# Design review: a 65-residue minibinder against the nucleoside hydrolase RihA

The target is the pyrimidine-specific ribonucleoside hydrolase RihA, possibly one domain of the full protein. The structures and binding outcomes below are all computed, not measured, and experiments could tell a different story.

Target sequence: MPVKLIIDSDPGIGDAVAVALAVLDPEIELLAITGVAGRVSGDQATRNLHGVLSVLDPSRWPRIGCGEGPAFFWPPEPGSIEPVLLHGPQGVGELDVPNTGLHQKHDSCKVMCEIVRAHPQEVTILTLGPLTNLERAAELWPEFWESVHDVVCLGGALNGPGDVTAAAEFNIFADPEAAHAFLRSAVTKTLIPLEVARHLQLSFEQYTRLNNDKYSRVGQLLERTLPFALRSHRQHLGKEVLWMPEIAALASISQSRSFERETMAVDVELQGQLTRGMTIADRRPTSQWRRNTDVATRYDVRSVLDWMTRLLARG

Starting binder sequence: MEVELTSEQIAVVKAMRDAKRRGYPGKFEYYLFQFKYLTGNSEAAIAGVLEALAADDFTKIKLKQ

The site combines a loop, Pro70 to Pro76, rich in proline and aromatic residues, with a charged helical surface carrying Glu135, Arg136, Glu139 and Glu177. Asp175 and Arg276 lie in nearby loops. The binder met this surface with two helices and the turn between them. In the starting model, its Ala11, Val12 and Tyr31 lay against the target's Pro70, while Tyr30, Phe33, Gln34 and Tyr37 covered the rest of the loop. Its Asp18, Arg21, Arg22 and Lys27 formed salt bridges with the charged surface, and Tyr24 sat in the turn. Each mutant below was built on the running best, which at first was the starting design.

## 1. Tyr24→His

Tyr24, in the turn between the binder's helices, hydrogen-bonded to the target's Glu135 and packed against Glu135 and Glu177. The edit put a smaller aromatic ring there. For the Tyr24→His mutant, we'd expect binding to be on par with the running best's, so the running best stayed as it was. His24 kept the packing on Glu177 but lost the contacts with Glu135. The retained aromatic contact may have been enough to offset that loss.

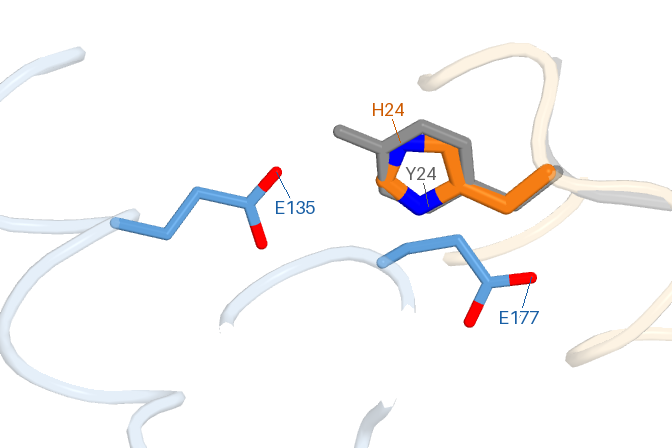
Close-up of Tyr24→His, with the old side chain in gray, the new one in orange and the target's Glu135 and Glu177 in blue. In every panel, a dashed line is a polar contact in that particular model; the text goes by what most predictions agree on, which may be fewer bonds.

## 2. Tyr31→Gln

Tyr31, on the binder's second helix, packed against the target's Pro70. The edit replaced its ring with a polar, flexible side chain. With Tyr31→Gln in place, predicted binding to the target was weaker than for the running best, and the edit was dropped. Gln31 made no lasting contact with the target. A polar amide is probably a poor substitute for an aromatic ring against proline.

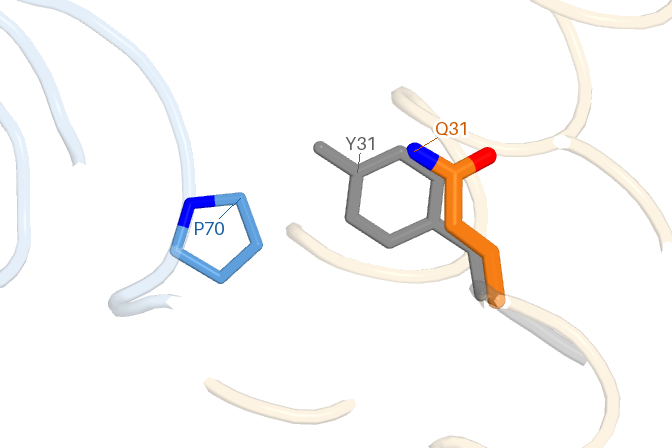
Close-up of Tyr31→Gln beside the target's Pro70.

## 3. Val12→Thr

Val12, on the first helix, also packed against the target's Pro70. Threonine is close to valine in size and shape but swaps a methyl for a hydroxyl. The Val12→Thr mutant was predicted to be a weaker binder than the running best and was not kept. Thr12 touched Pro70 only lightly. With size nearly unchanged, the likely cost was putting a polar group at a greasy contact.

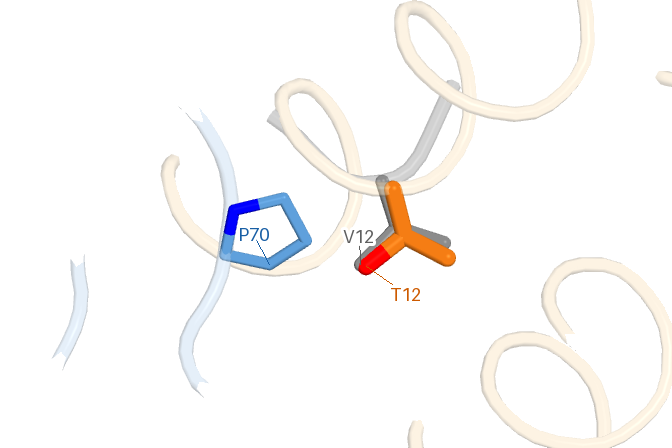
Close-up of Val12→Thr beside the target's Pro70.

## 4. Tyr24→Ala

This mutant returned to the turn, where Tyr24 still bonded to the target's Glu135 and packed on Glu135 and Glu177. Alanine removed nearly the whole side chain. For Tyr24→Ala, we'd expect binding to be weaker than the running best's, which carried on unchanged. Ala24 held no steady contact with the target. Nearby, the binder's Lys27 gained a salt bridge with Glu135 while Arg22 lost its own. That exchange apparently did not make up for the missing ring.

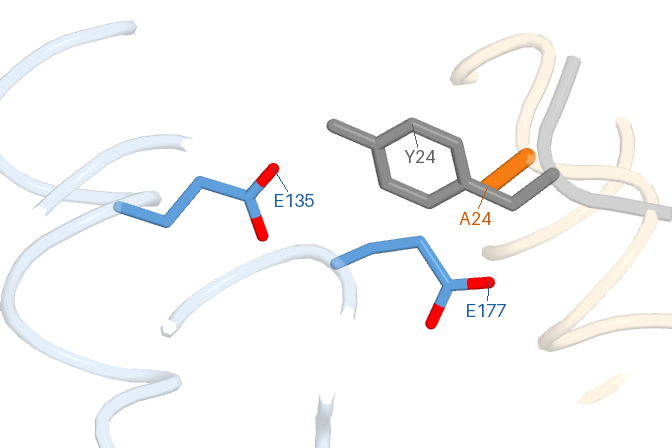
Close-up of Tyr24→Ala, with the target's Glu135 and Glu177.

## 5. Gly26→Leu

Gly26, at the start of the second helix, made only slight contact with the target's Glu177 and Arg276. The edit added a bulky nonpolar side chain. With Gly26→Leu in place, predicted binding was about the same as for the running best, so glycine was retained. Leu26 packed against the target's Gln271 and Arg276, but the neighboring Lys27 lost its backbone hydrogen bond to Glu177. The new packing and the lost bond may roughly have cancelled.

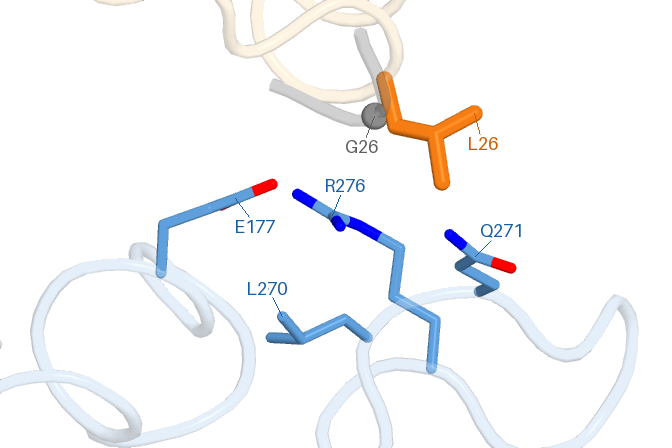
Close-up of Gly26→Leu, with the target's Glu177, Leu270, Gln271 and Arg276.

## 6. Arg22→Ala

Arg22, on the first helix, formed salt bridges with the target's Glu135 and Glu139. It also packed on Arg136, despite the like charge. Alanine took away both the charge and the length. The Arg22→Ala mutant was predicted to be a far weaker binder than the running best, and the edit was rejected. The model gave no reliable placement for this mutant, so its contacts cannot be read. Losing the positive charge between two glutamates is the likeliest reason.

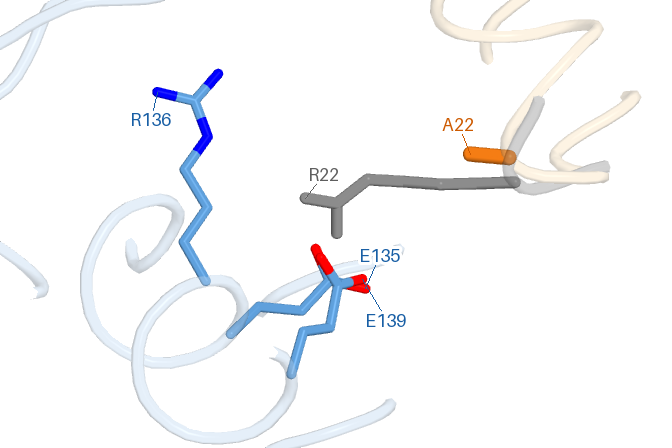
Close-up of Arg22→Ala, with the target's Glu135, Arg136 and Glu139.

## 7. Lys27→Glu

Lys27, on the second helix, formed a salt bridge with the target's Asp175. It also packed on Glu177, and its backbone hydrogen-bonded to that residue. The edit reversed the side chain's charge. For the Lys27→Glu mutant, we'd expect binding to be far weaker than the running best's, which kept its lysine. No trustworthy bound model came out, so there were no new contacts to interpret. A negative side chain facing Asp175 and Glu177 would be expected to repel them.

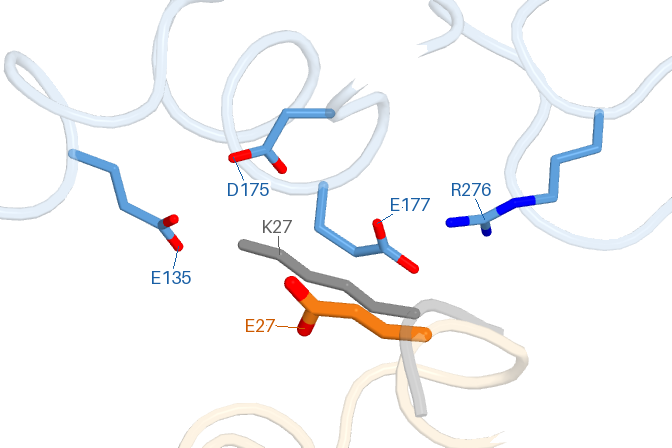
Close-up of Lys27→Glu laid onto the earlier design's pose, with the target's Glu135, Asp175, Glu177 and Arg276.

## 8. Tyr24→Leu

Here Tyr24, with its hydrogen bond to the target's Glu135 and its packing on Glu135 and Glu177, gave way to a nonpolar side chain without a ring. With Tyr24→Leu in place, predicted binding was weaker than for the running best, so tyrosine stayed. Leu24 only grazed Glu177, although the binder's Arg22 gained some packing on Glu139. Alongside the histidine and alanine mutants, this suggests that an aromatic ring matters more here than greasy bulk.

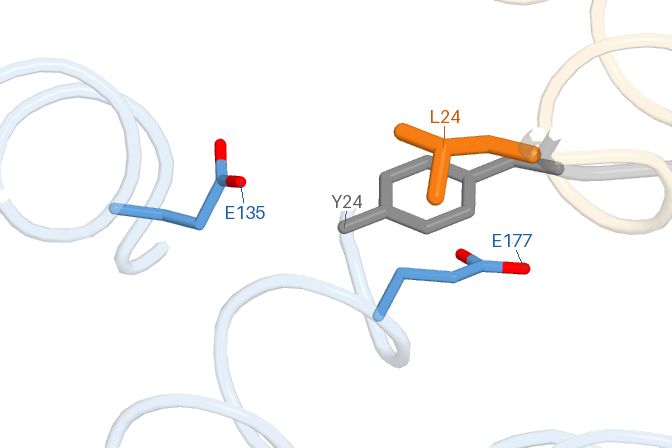
Close-up of Tyr24→Leu, with the target's Glu135 and Glu177.

## 9. Phe33→Leu

Phe33, on the second helix, packed against the target's Pro75. The edit exchanged its ring for a smaller, branched nonpolar side chain. The Phe33→Leu mutant was predicted to be a stronger binder than the running best and took its place. Leu33 packed on both Phe73 and Pro75. The smaller side chain may simply have fitted better among these nonpolar residues.

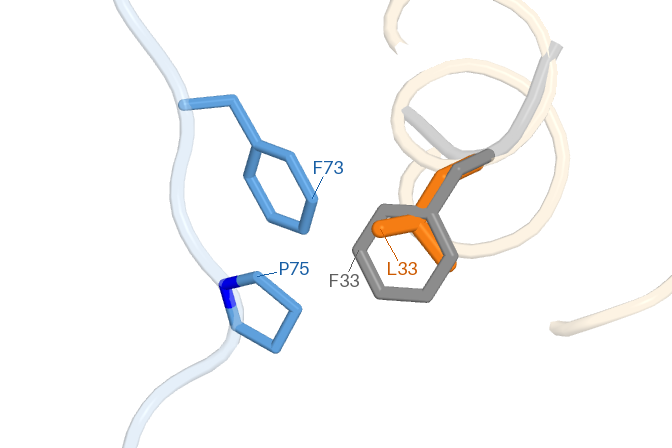
Close-up of Phe33→Leu, with the target's Phe73 and Pro75.

## 10. Arg21→Lys

From here on, mutants carried Leu33. In this new running best, Arg21 on the first helix made only marginal contact with the target's Glu139, whereas the starting model had shown a salt bridge. The edit kept the positive charge. For Arg21→Lys, we'd expect binding to be on par with the running best's, and arginine was left in place. Lys21 had no steady contact with the target. Little was lost, presumably because little had been there.

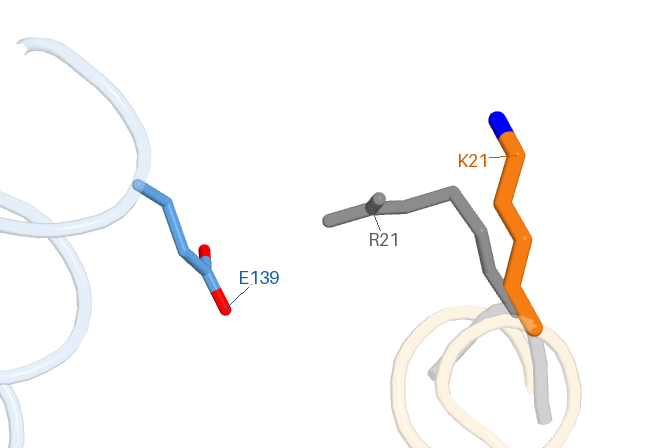
Close-up of Arg21→Lys beside the target's Glu139.

## 11. Lys27→Ile

Lys27 still bridged to the target's Asp175, packed on Glu177 and bonded to it through the backbone, now with Arg136's like charge nearby. Isoleucine offered nonpolar bulk without charge. With Lys27→Ile in place, predicted binding was far weaker than for the running best, and the edit went no further. Again there was no dependable pose to examine. An uncharged side chain cannot form the salt bridge with Asp175, which probably explains much of the drop.

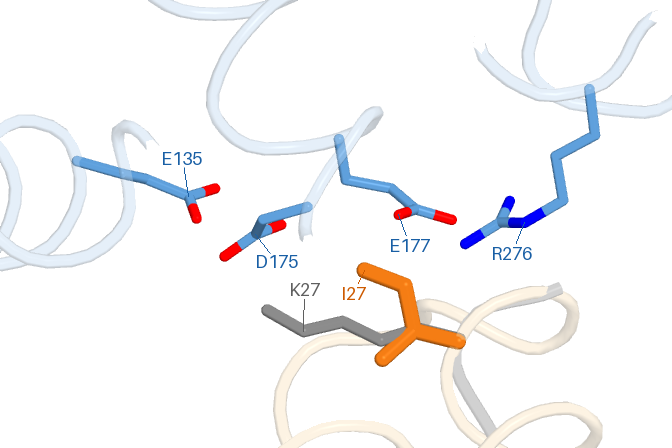
Close-up of Lys27→Ile laid onto the earlier design's pose, with the target's Glu135, Asp175, Glu177 and Arg276.

## 12. Ala11→Gly

Ala11, on the first helix, lightly touched the target's Pro70. The edit removed its single methyl group. The Ala11→Gly mutant was predicted to be a weaker binder than the running best, so alanine remained. Gly11 touched Pro70 just as lightly, so the contacts do not explain the result. Glycine's tendency to loosen helices is one possible cause.

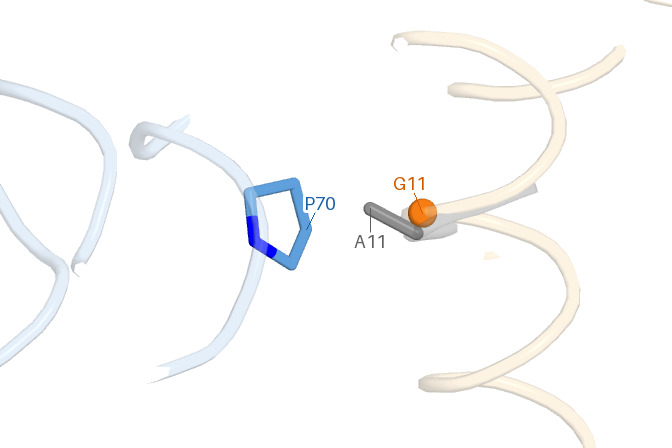
Close-up of Ala11→Gly beside the target's Pro70.

## 13. Lys27→Asp

The third edit at Lys27, again replacing its salt bridge with the target's Asp175 and its contacts with Glu177, introduced a short, negatively charged side chain. For the Lys27→Asp mutant, we'd expect binding to be far weaker than the running best's, which did not change. The modelled pose was too uncertain to yield contacts. As with glutamate, repulsion from the target's acidic residues is the probable cause.

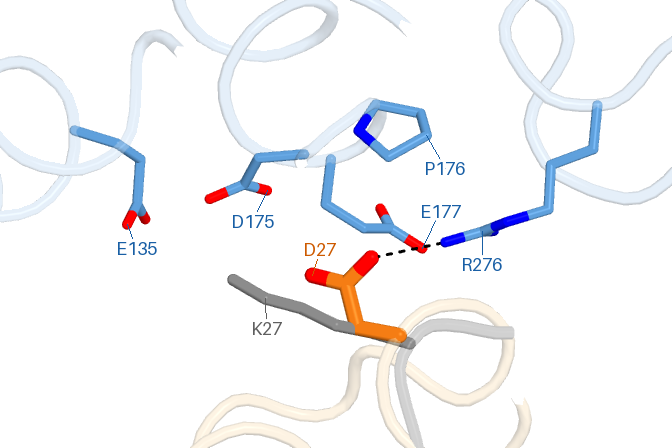
Close-up of Lys27→Asp laid onto the earlier design's pose, with the target's Glu135, Asp175, Pro176, Glu177 and Arg276.

## 14. Gly26→Glu

Gly26 still made only faint contact with the target's Glu177 and Arg276. This edit added a long, negatively charged side chain. With Gly26→Glu in place, predicted binding was weaker than for the running best, and glycine was kept. Glu26 hydrogen-bonded to and packed on Gln271, but it sat near Glu177. Lys27 lost its backbone bond to Glu177, as it had in the leucine mutant, so the like charges are the more likely culprit.

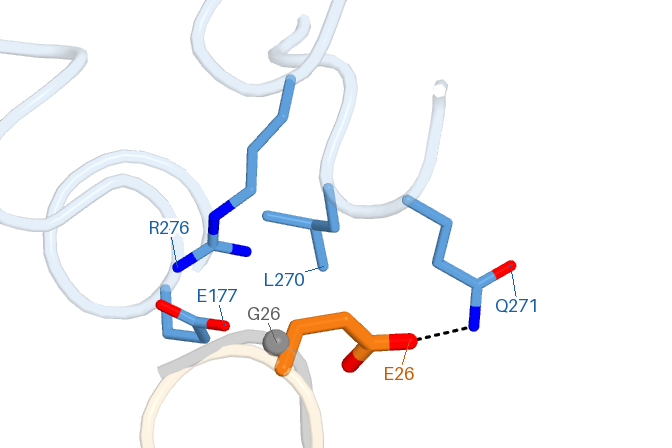
Close-up of Gly26→Glu, with the target's Glu177, Leu270, Gln271 and Arg276.

## 15. Asp18→Gln

Asp18, on the first helix, formed a salt bridge with the target's Arg136. Glutamine is longer and polar but carries no charge. The Asp18→Gln mutant was predicted to be a weaker binder than the running best and was set aside. Gln18 made only passing contact with Glu68 and Arg136. The binder's Arg22 moved out of Arg136's immediate vicinity and packed on Glu139. Loss of the charge pairing is the simplest explanation.

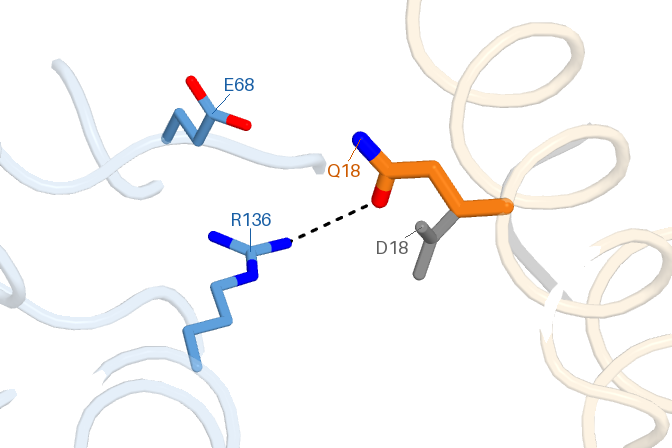
Close-up of Asp18→Gln, with the target's Glu68 and Arg136.

## 16. Arg22→Trp

Arg22 still bridged to the target's Glu135 and Glu139, close to Arg136. The edit put a large, uncharged aromatic side chain there. For Arg22→Trp, we'd expect binding to be far weaker than the running best's, so arginine stayed. Trp22 found no stable contact, and the binder's Leu33 lost its packing on Pro75. As with alanine, the missing positive charge is the likely root; added bulk did not replace it.

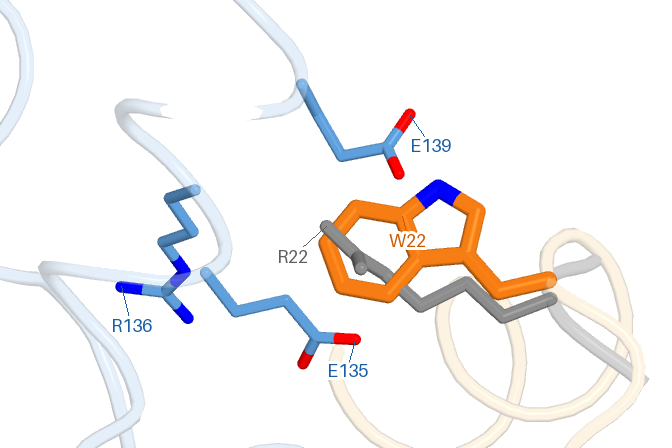
Close-up of Arg22→Trp, with the target's Glu135, Arg136 and Glu139.

## 17. Tyr30→Gln

Tyr30, on the second helix, packed on the target's Phe72 and Phe73, and its side chain hydrogen-bonded to Phe73's backbone. The edit traded the ring for a shorter polar side chain. With Tyr30→Gln in place, predicted binding was stronger than for the running best, and this mutant replaced it. Gln30 left the phenylalanines and hydrogen-bonded to Arg276. That polar partner may suit this spot better than the aromatic packing did.

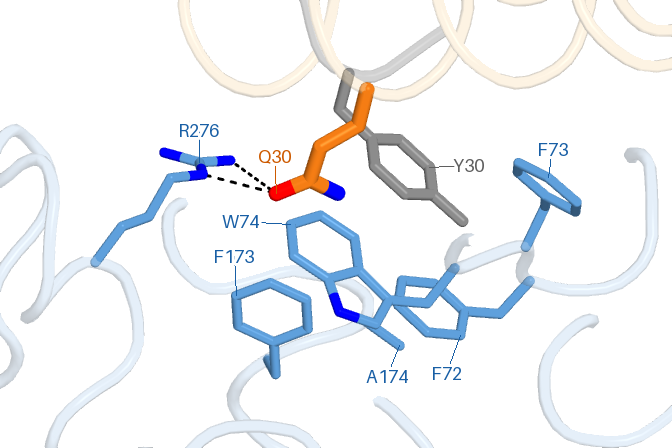
Close-up of Tyr30→Gln, with the target's Phe72, Phe73, Trp74, Phe173, Ala174 and Arg276.

## The final design

The best design overall was the last mutant, which carried Phe33→Leu and Tyr30→Gln. It was predicted to bind better than the starting design, and its interface was modelled with confidence.

Final binder sequence: MEVELTSEQIAVVKAMRDAKRRGYPGKFEQYLLQFKYLTGNSEAAIAGVLEALAADDFTKIKLKQ

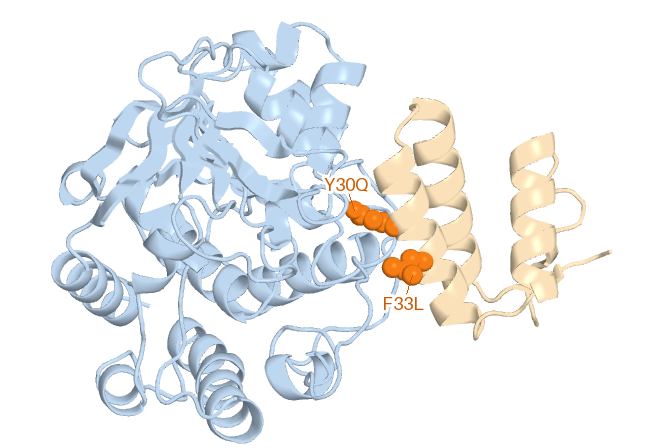
The whole final complex, with the target in pale blue, the binder in pale orange and the side chains that differ from the start shown as orange spheres.

## What this target wants from a binder

The predictions favor a binder that answers the target's charges precisely. Positions 22 and 27 mattered most. Arginine at 22 faces Glu135 and Glu139, and neither a small nor a bulky uncharged residue could stand in for it. Lysine at 27 faces Asp175 beside Glu177, and both acidic and greasy replacements were predicted to be severely damaging. Aspartate at 18 suits Arg136, and neutral glutamine was a poorer match.

Against Pro70, the predictions favor nonpolar side chains: valine at 12 and tyrosine at 31 both outdid polar substitutes. Alanine at 11 also beat glycine, for reasons the contacts leave open. In the turn, position 24 favors an aromatic ring, with histidine about as good as tyrosine. Leucine at 33 suits the loop around Phe73 and Pro75.

Not every contact with the aromatic loop is worth keeping, since glutamine reaching Arg276 was preferred to tyrosine at 30. Position 26 tolerated leucine but not glutamate, and position 21 accepted either arginine or lysine. Above all, avoid negative charge near Asp175 and Glu177, and avoid losing the positive charges that face the target's acidic residues.